Client: What does the starting design look like, and how does it sit? The target is a YecA family protein from an unclassified Novosphingobium, possibly a single domain, and the binder is a nanobody.

Target sequence: MSWISYQEWQREDPQNRPGISLADGYLAGAAVSLQVRTDDVWIAEILGVEVTNDGAPDELAGPRRELMSRLAEARSSLTTGQNTYVPTLDASADGEFDLSGWASGFLEATGSDLDMWLYHLAGSPECTLLGLLGTHAVGPMGDAGKAHIAAHEKRQDLEMLQARSWEFVPGLLQVLYDRKVELGDLGA

Starting nanobody: QVQLVESGGGLVQPGGSLRLSCAASGSIFFGLEMGWYRQAPGKQRELVAHIFIFDFTNYADSVKGRFTISRDNAKNTVYLQMNSLKPEDTAVYYCNEGGLFISSSGGRRFEFYDSWGQGTQVTVSS

In silico complex, binder last:
């Protein structure tokens, strides 16, 4: 799996084109989402284009191929059930991992699933992990989470847990994927 | 060890209001997910309301619009404001905290914990 063509495309307009971590989080969201959407629609959202009958423009062929390949890789990891998914994360200033891009992309893709997940996972570790993931997102959810952590008497422990939250991403995605399959098997 | 102490239950007439409090204390309390559950005699415990560290809230359909969950992080306390109470709300109300910690040795694994209070009785009767 390579991000070379995608990164070249993204760097041409970085303010309007999602970074690789956000794109990867969005694709992970697509893999576990309960929404009925084709891969072409998920990919077109990232590229900021509309789905057409003519296929991808030549300049988008590389980036599109890489996004399709990554989505397929994510699904393969979840289908095997071996927790082999590895999130693509940005590096922070001191070489630490930055989950903000990935979390933002994931929640953007799965925003319509969140209420349903929190209802059905209430009282489980996975519900708590979704909450911790939300504290990384850019925007009001992340801001609220960070403010509560900063004010907490156990702030240092919560900051350590938050800093290591990328470690639980494969397991969380697996539970969400298994839930998606279970609901599909019920048919309704 | 996390300790949860509920208070504010009691007897109230239909249409009345109560405010439940859950004070949390302990060496590993994180407050990542706090919730109120209730159990009527002969029934299973059910979720009433949740609040997450990022202020997202979730309610059972039977209480939406009537109950409000909130928290005061300075006091490590979660509240349930119950308005327009009905006889069907009669139950023991339990506070719950779901959280995570990292074990300090042996590979430093994520471990889930949950804690429950002793419960507080709410009775709605004319």
């Amino acid at each position: 799996m390579s991000w070379i063509s995608y990164q070249e495309w993204q760097r041409e307009d970085p303010q309007n084109r999602p970074g690789i971590s956000l794109a990867d989080g969005y694709l992970a969201g697509a893999a576990v989402s309960l929404q009925v959407r084709t891969d072409d629609v998920w990919i077109a959202e990232i590229l900021g284009v509309e789905v057409t009958n003519d296929g991808a423009p030549d300049e988008l062929a590389g980036p599109r191929r890489e996004l399709m390949s990554r989505l397929a890789e994510a699904r393969s990891s979840l289908t095997t059930g071996q927790n082999t998914y590895v999130p693509t994360l940005d590096a922070s200033a001191d070489g630490e991992f930055d989950l903000s891009g990935w979390a933002s992309g994931f929640l953007e893709a799965t925003g319509s699933d969140l209420d349903m997940w929190l209802y059905h996972l209430a009282g489980s570790p996975e519900c708590t992990l979704l909450g911790l993931l939300g504290t990384h997102a850019v925007g009001p959810m992340g801001d609220a989470g960070k403010a509560h952590i900063a004010a907490h008497e156990k702030r240092q422990d919560l900051e350590m847990l938050q800093a290591r939250s990328w470690e639980f991403v494969p397991g969380l995605l697996q539970v969400l994927y298994d839930r998606k399959v279970e609901l599909g098997d019920l048919g309704a | 060890q996390v300790q949860l102490v509920e208070s504010g239950g009691g007897l109230v007439q239909p249409g009345g209001s109560l405010r439940l409090s859950c004070a949390a204390s302990g060496s590993i309390f994180f407050g990542l997910e706090m919730g109120w559950y209730r159990q009527a005699p002969g029934k299973q415990r059910e979720l009433v309301a949740h609040i997450f560290i990022f202020d997202f809230t979730n309610y059972a359909d039977s209480v939406k619009g009537r109950f409000t969950i909130s928290r005061d992080n300075a006091k490590n306390t979660v509240y349930l404001q119950m308005n327009s109470l009905k006889p069907e709300d009669t139950a023991v109300y339990y506070c719950n905290e779901g959280g995570l910690f990292i074990s300090s040795s042996g590979g430093r694994r994520f471990e889930f914990y949950d804690s429950w209070g002793q419960g507080t009785q709410v009775t709605v009767s004319s």

Consultant: The structures and binding outcomes here are all predictions, with no measured affinities behind them. Numbering is sequential along each chain, not an antibody scheme.

The nanobody lies against a largely helical surface. In CDR1, F30 rests on target K154, D157 and L158, while L32 and E33 meet target T128. CDR2 reaches from target L118 to H148. In CDR3, L100, I102 and F110 gather around target L161, and F112 covers target P125.

Client: What does I28E/I53D/F54S/F101Y do?

Consultant: It is expected to be a much stronger binder and becomes the working design. In CDR2, F54 lies against target G131, M141 and G145; the smaller S54 hydrogen-bonds to the G131 backbone and sits against G134 and T135. D53 keeps the contact with target H148, while E28 and Y101 make no lasting contact. Serine may suit this stretch of helix, but the four substitutions cannot be credited separately.

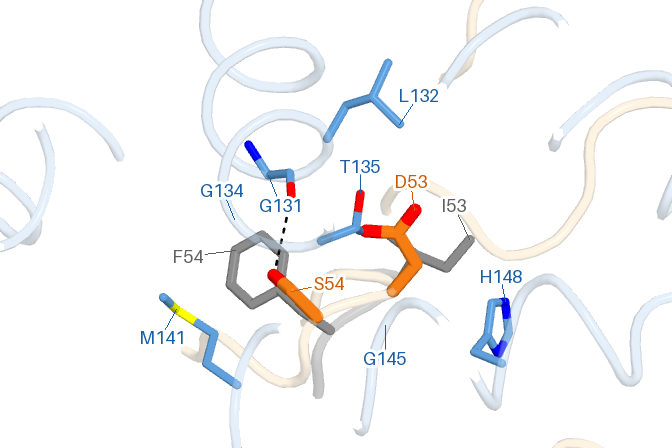
F54S and I53D near target G131, T135 and H148, with old side chains gray, new ones orange and target residues blue. In every panel, a dashed line is a polar contact in that particular model; some don't hold up in repeat predictions, and the text doesn't count them.

Client: How does L32E/Y59L compare with that?

Consultant: It scores far below the working design, with no reliable pose. L32 in CDR1 rests on target T128 and L158, where a partly buried negative charge could be costly. Y59 only grazes target Y119, though its replacement may matter too.

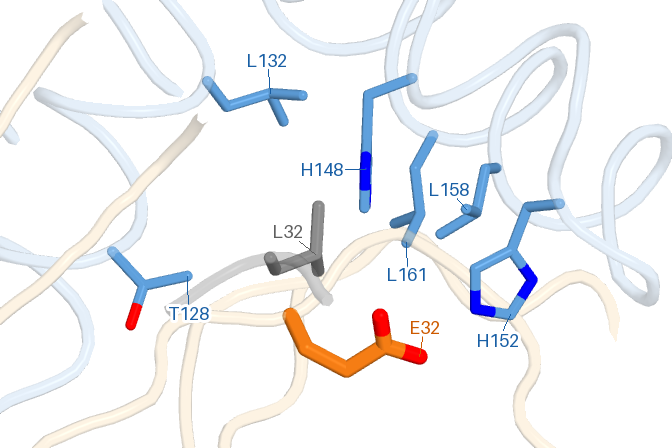
L32E overlaid on the earlier pose, near target T128 and L158.

Client: And F29I/T57R?

Consultant: Predicted affinity is much lower, and the model cannot place the binder confidently. F29 in CDR1 has no stable target contact and T57 in CDR2 just brushes target D115, so contacts do not explain this. Loop shape may be involved.

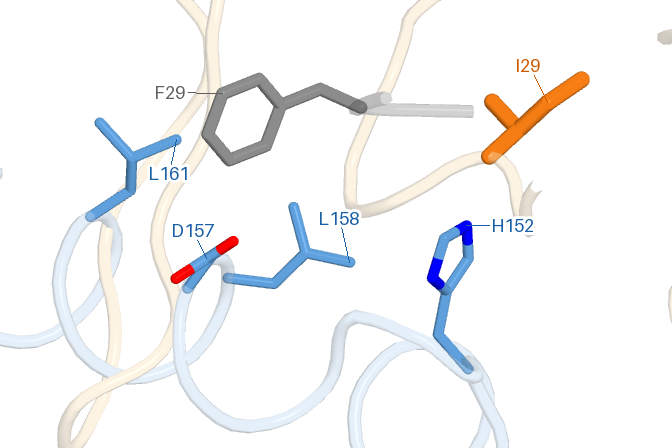
F29I overlaid on the earlier pose, near target D157 and L158.

Client: What about G26T/F52H/F56V/Y101F?

Consultant: This is predicted to diminish binding sharply, leaving the pose uncertain. Positions 26 and 101 lack steady contacts, but F52 covers target L118, C127 and G131, and F56 reaches a patch including target L114, L118 and M141. A polar histidine and a short valine probably cover that hydrophobic surface poorly.

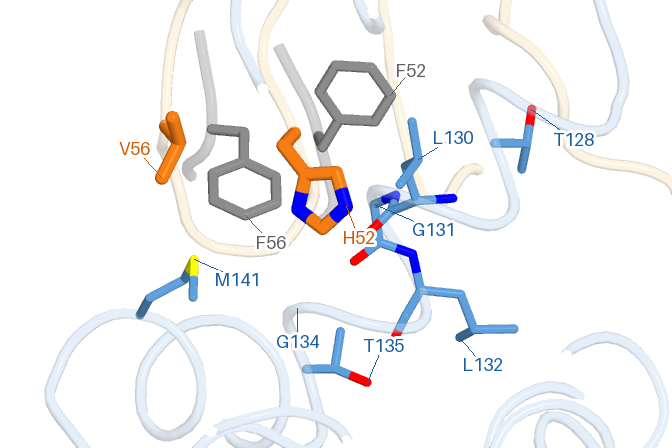
F56V and F52H overlaid on the earlier pose, near target G131, G134 and M141.

Client: What happens with G98N alone?

Consultant: It is predicted to boost binding and joins the working design. In CDR3, G98 grazes target T128, and N98 only lightly touches that residue and G123. Meanwhile, binder L32 shifts from target L158 to L161. Asparagine is less flexible than glycine and may steady the loop, since its own contacts explain little.

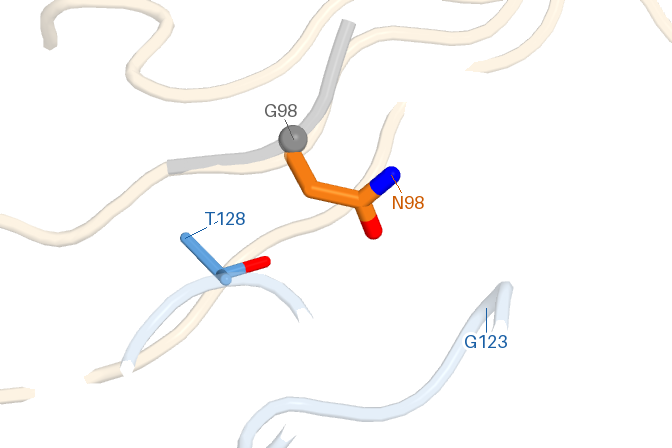
G98N beside target G123 and T128.

Client: How does L32S/F110L fare?

Consultant: It scores below the working design. S32 loses leucine's contacts with target T128 and L161. F110 lies across target L161, R164 and E167, whereas L110 reaches only F168. Both substitutions withdraw hydrophobic cover from target L161, which may outweigh new hydrogen bonds from binder E33 and S54.

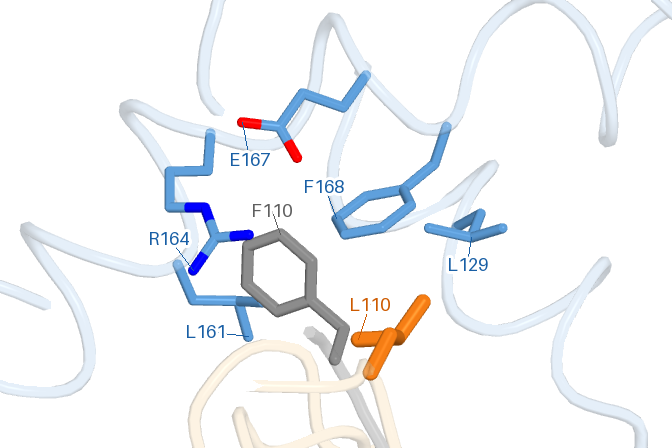
F110L among target L161, R164, E167 and F168.

Client: And E33W/F56Y/F110K/F112I?

Consultant: Expect a much weaker binder, with no dependable pose. Tryptophan replaces the glutamate that hydrogen-bonds to target T128, and tyrosine brings a hydroxyl toward target L114, L118 and M141. CDR3 also loses two rings, F110 over target L161 and F112 over P125, L129 and F168. Any of these could contribute.

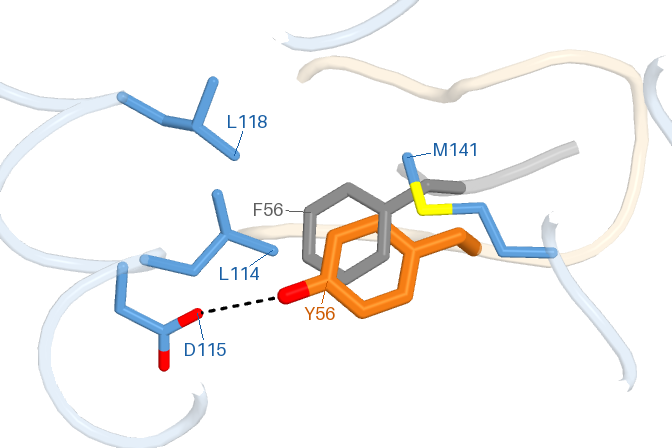
F56Y near target L114, L118 and M141.

Client: What is the result of L32S/D53Q/I102V/G107D?

Consultant: Predicted affinity is far lower. S32 again loses contact, Q53 moves from target H148 to M141, and position 102 trades target M160 for D157. D107 gives up glycine's light touch on target R164. Binder F30 shifts and E33 loses its hydrogen bond to target T128, suggesting a wider disturbance of the fit.

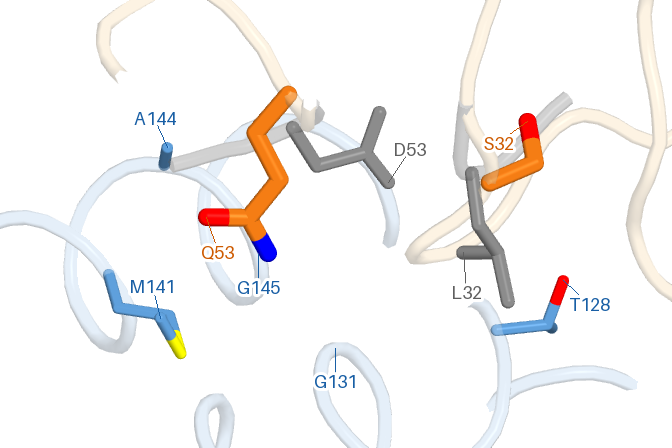
D53Q and L32S near target T128 and M141, with the old binder overlaid on the new pose.

Client: What about L32Q by itself?

Consultant: Predicted affinity is about the same, so the working design keeps leucine. Q32 exchanges packing on target T128 and L161 for a hydrogen bond to H148. The position evidently tolerates a polar side chain, perhaps provided it is uncharged and long enough to find a partner.

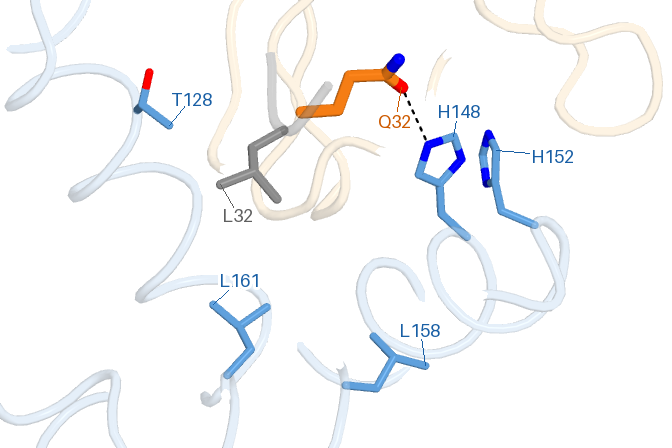
L32Q among target T128, H148 and L161.

Client: How does D53I/S54F/F56I/F112Y do?

Consultant: It scores far below the working design, and its placement is unreliable. The first two substitutions restore the starting hydrophobic residues near target H148 and M141. Isoleucine changes the shape facing target L114 and L118, and tyrosine adds a hydroxyl near target P125, L129 and F168. Their effects cannot be separated.

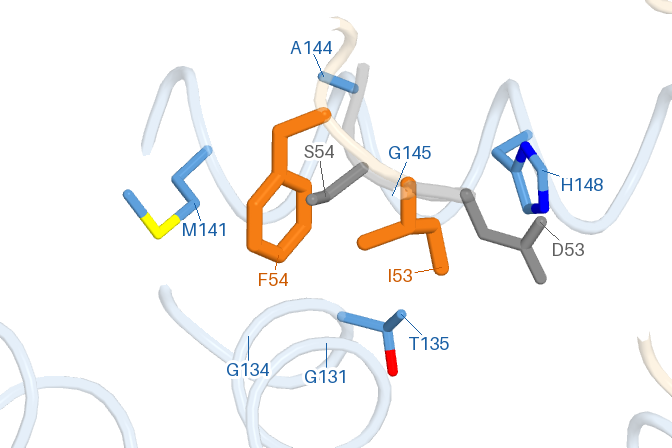
S54F and D53I near target G131, M141 and H148.

Client: And E28P?

Consultant: It is expected to be a weaker binder. E28 has no steady contact, and P28 merely skims target H152 and K154. Proline's rigid backbone may reshape CDR1: binder F29 gains contacts, but F30 leaves target D157 and L32 leaves target L161.

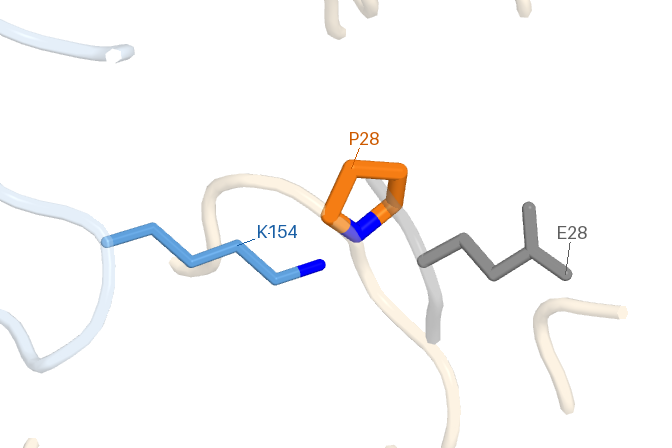
E28P near target K154, with the old binder overlaid on the new pose.

Client: What does F56L/I102Y do?

Consultant: Predicted affinity is higher, and both substitutions enter the working design. L56 keeps phenylalanine's contacts with target L114 and L118 but gives up M141, so a ring is not required there. Y102 rests on target M160 as isoleucine does, possibly offering it a broader face. The contacts do not reveal which substitution helps.

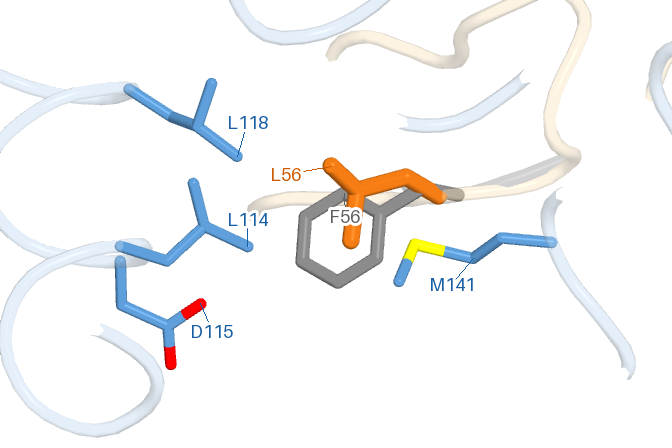
F56L beside target L114, L118 and M141.

Client: How about F52G/R108K?

Consultant: The pair is predicted to diminish binding greatly, and no convincing pose emerges. Glycine removes the whole side chain covering target L118, C127 and G131. R108 hydrogen-bonds to target R164 through its backbone, which lysine could also do, so the missing ring is the likelier cause.

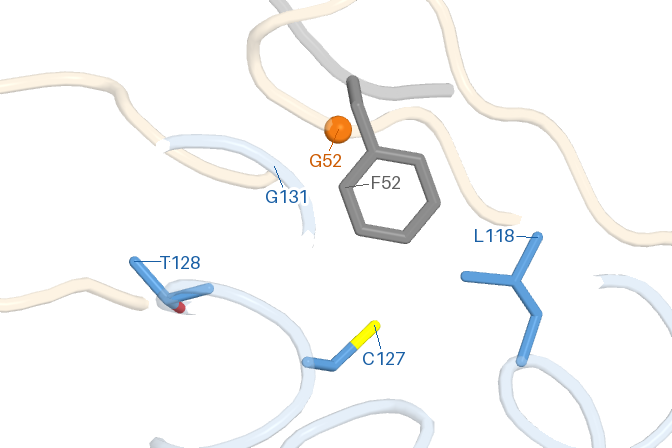
F52G near target L118, C127 and G131.

Client: And F30L/F52Y?

Consultant: This scores far below the working design. L30 retains the contacts with target K154, D157 and L158 and adds L161, while Y52 meets the same residues as F52. The contacts therefore offer little explanation. Burying a hydroxyl at 52 or losing the flat ring at 30 might carry a cost.

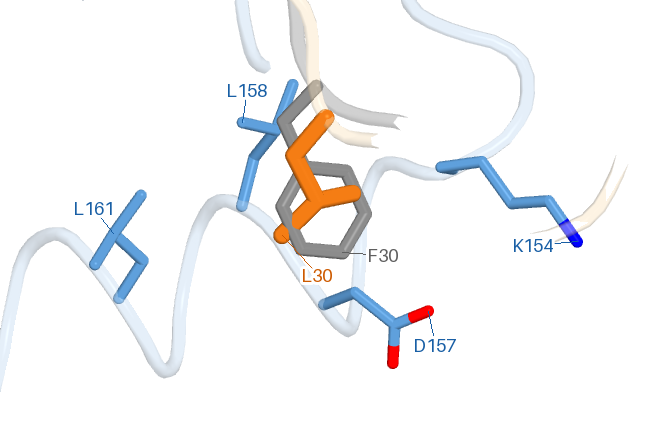
F30L against target K154, D157, L158 and L161.

Client: What follows from L56R/N98G?

Consultant: Predicted affinity is much lower, with the pose left in doubt. Arginine brings a charge to the position that packs against target L114 and L118, and glycine undoes the earlier favorable substitution. Since earlier designs dock with G98, the arginine is the stronger suspect.

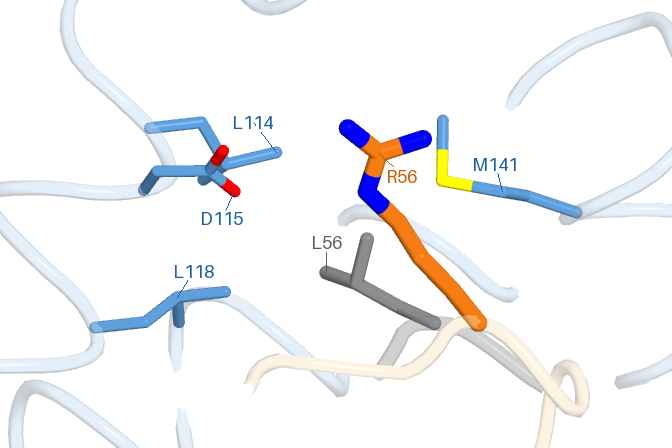
L56R overlaid on the earlier pose, near target L114 and L118.

Client: What about S54I/D55M?

Consultant: It is expected to be a far weaker binder and has no trustworthy pose. S54 nestles against target G134, T135 and M141, and D55 against target A144. Branched isoleucine may fit badly so close to the helix, and methionine removes a charge from the CDR2 tip.

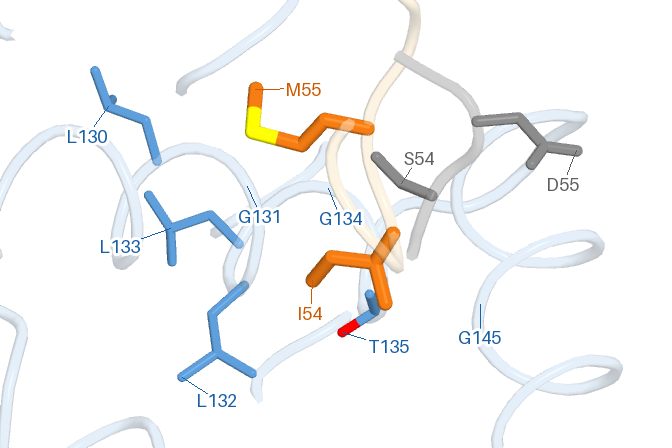
S54I and D55M overlaid on the earlier pose, near target G131, G134 and T135.

Client: How does L100H fare?

Consultant: It is predicted to diminish binding severely, and the binder no longer docks confidently. L100 in CDR3 packs against target L161, and this substitution isolates its importance. A rigid, polar histidine is probably a poor match for that leucine-to-leucine contact.

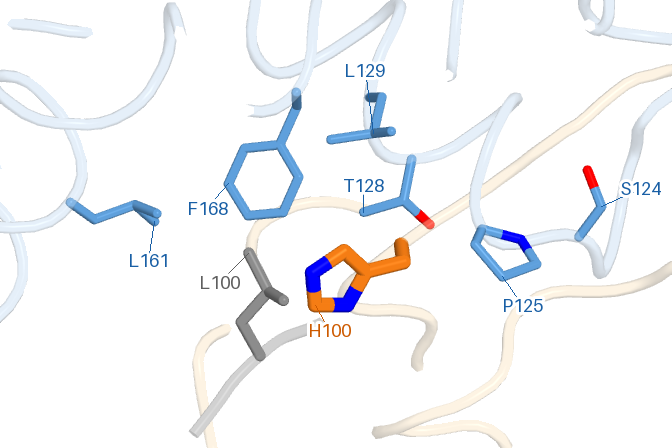
L100H overlaid on the earlier pose, near target T128, L129 and L161.

Client: And N58M/F110G?

Consultant: It scores far below the working design, again without a credible pose. N58 in CDR2 touches target L118, and F110 spans target M160, L161 and R164. Glycine strips away that broad cover and may loosen CDR3, although methionine could contribute as well.

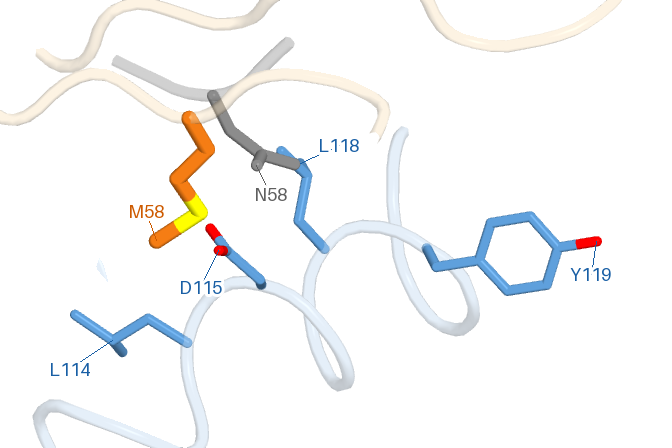
N58M near target L118 and Y119.

Client: Which design comes out best overall?

Consultant: The one carrying I28E/I53D/F54S/F56L/G98N/F101Y/I102Y. It is expected to be a much stronger binder than the start, and its interface is predicted with confidence.

Final nanobody: QVQLVESGGGLVQPGGSLRLSCAASGSEFFGLEMGWYRQAPGKQRELVAHIFDSDLTNYADSVKGRFTISRDNAKNTVYLQMNSLKPEDTAVYYCNENGLYYSSSGGRRFEFYDSWGQGTQVTVSS

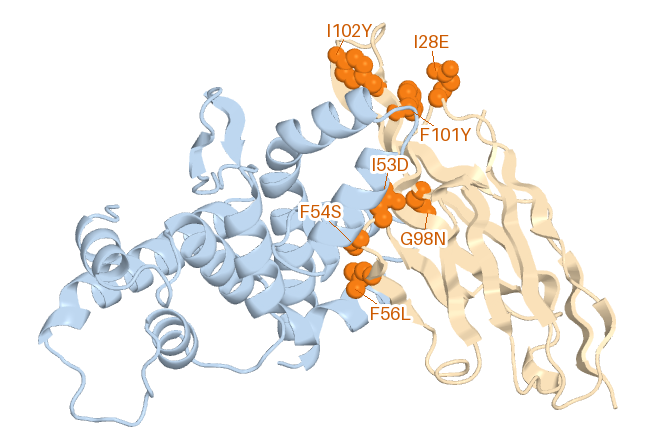
The whole final complex, with the target pale blue, the binder pale orange and side chains that differ from the start as orange spheres.

Client: So what does this target want from a binder?

Consultant: The predictions favor hydrophobic cover on two patches. Around target L114, L118 and C127, that means phenylalanine at binder position 52 and leucine or phenylalanine at 56. Around target L161 and its neighbors, it means L100, F110 and F112, with Y102 on target M160 and F30 on target K154, D157 and L158.

They also favor a small, polar CDR2 tip, D53, S54 and D55, along target G134 to H148, and asparagine over glycine at 98. Binder E33 hydrogen-bonds to target T128, and framework Y37 to the target G123 backbone. Position 32 accepts leucine or glutamine.

The clearest things to avoid are histidine at 100 and proline at 28, each unfavorable alone. The predictions also disfavor shrinking 52 or 110, making 52 more polar, charging 32 or 56, and making the CDR2 tip hydrophobic, though that evidence comes from combined substitutions.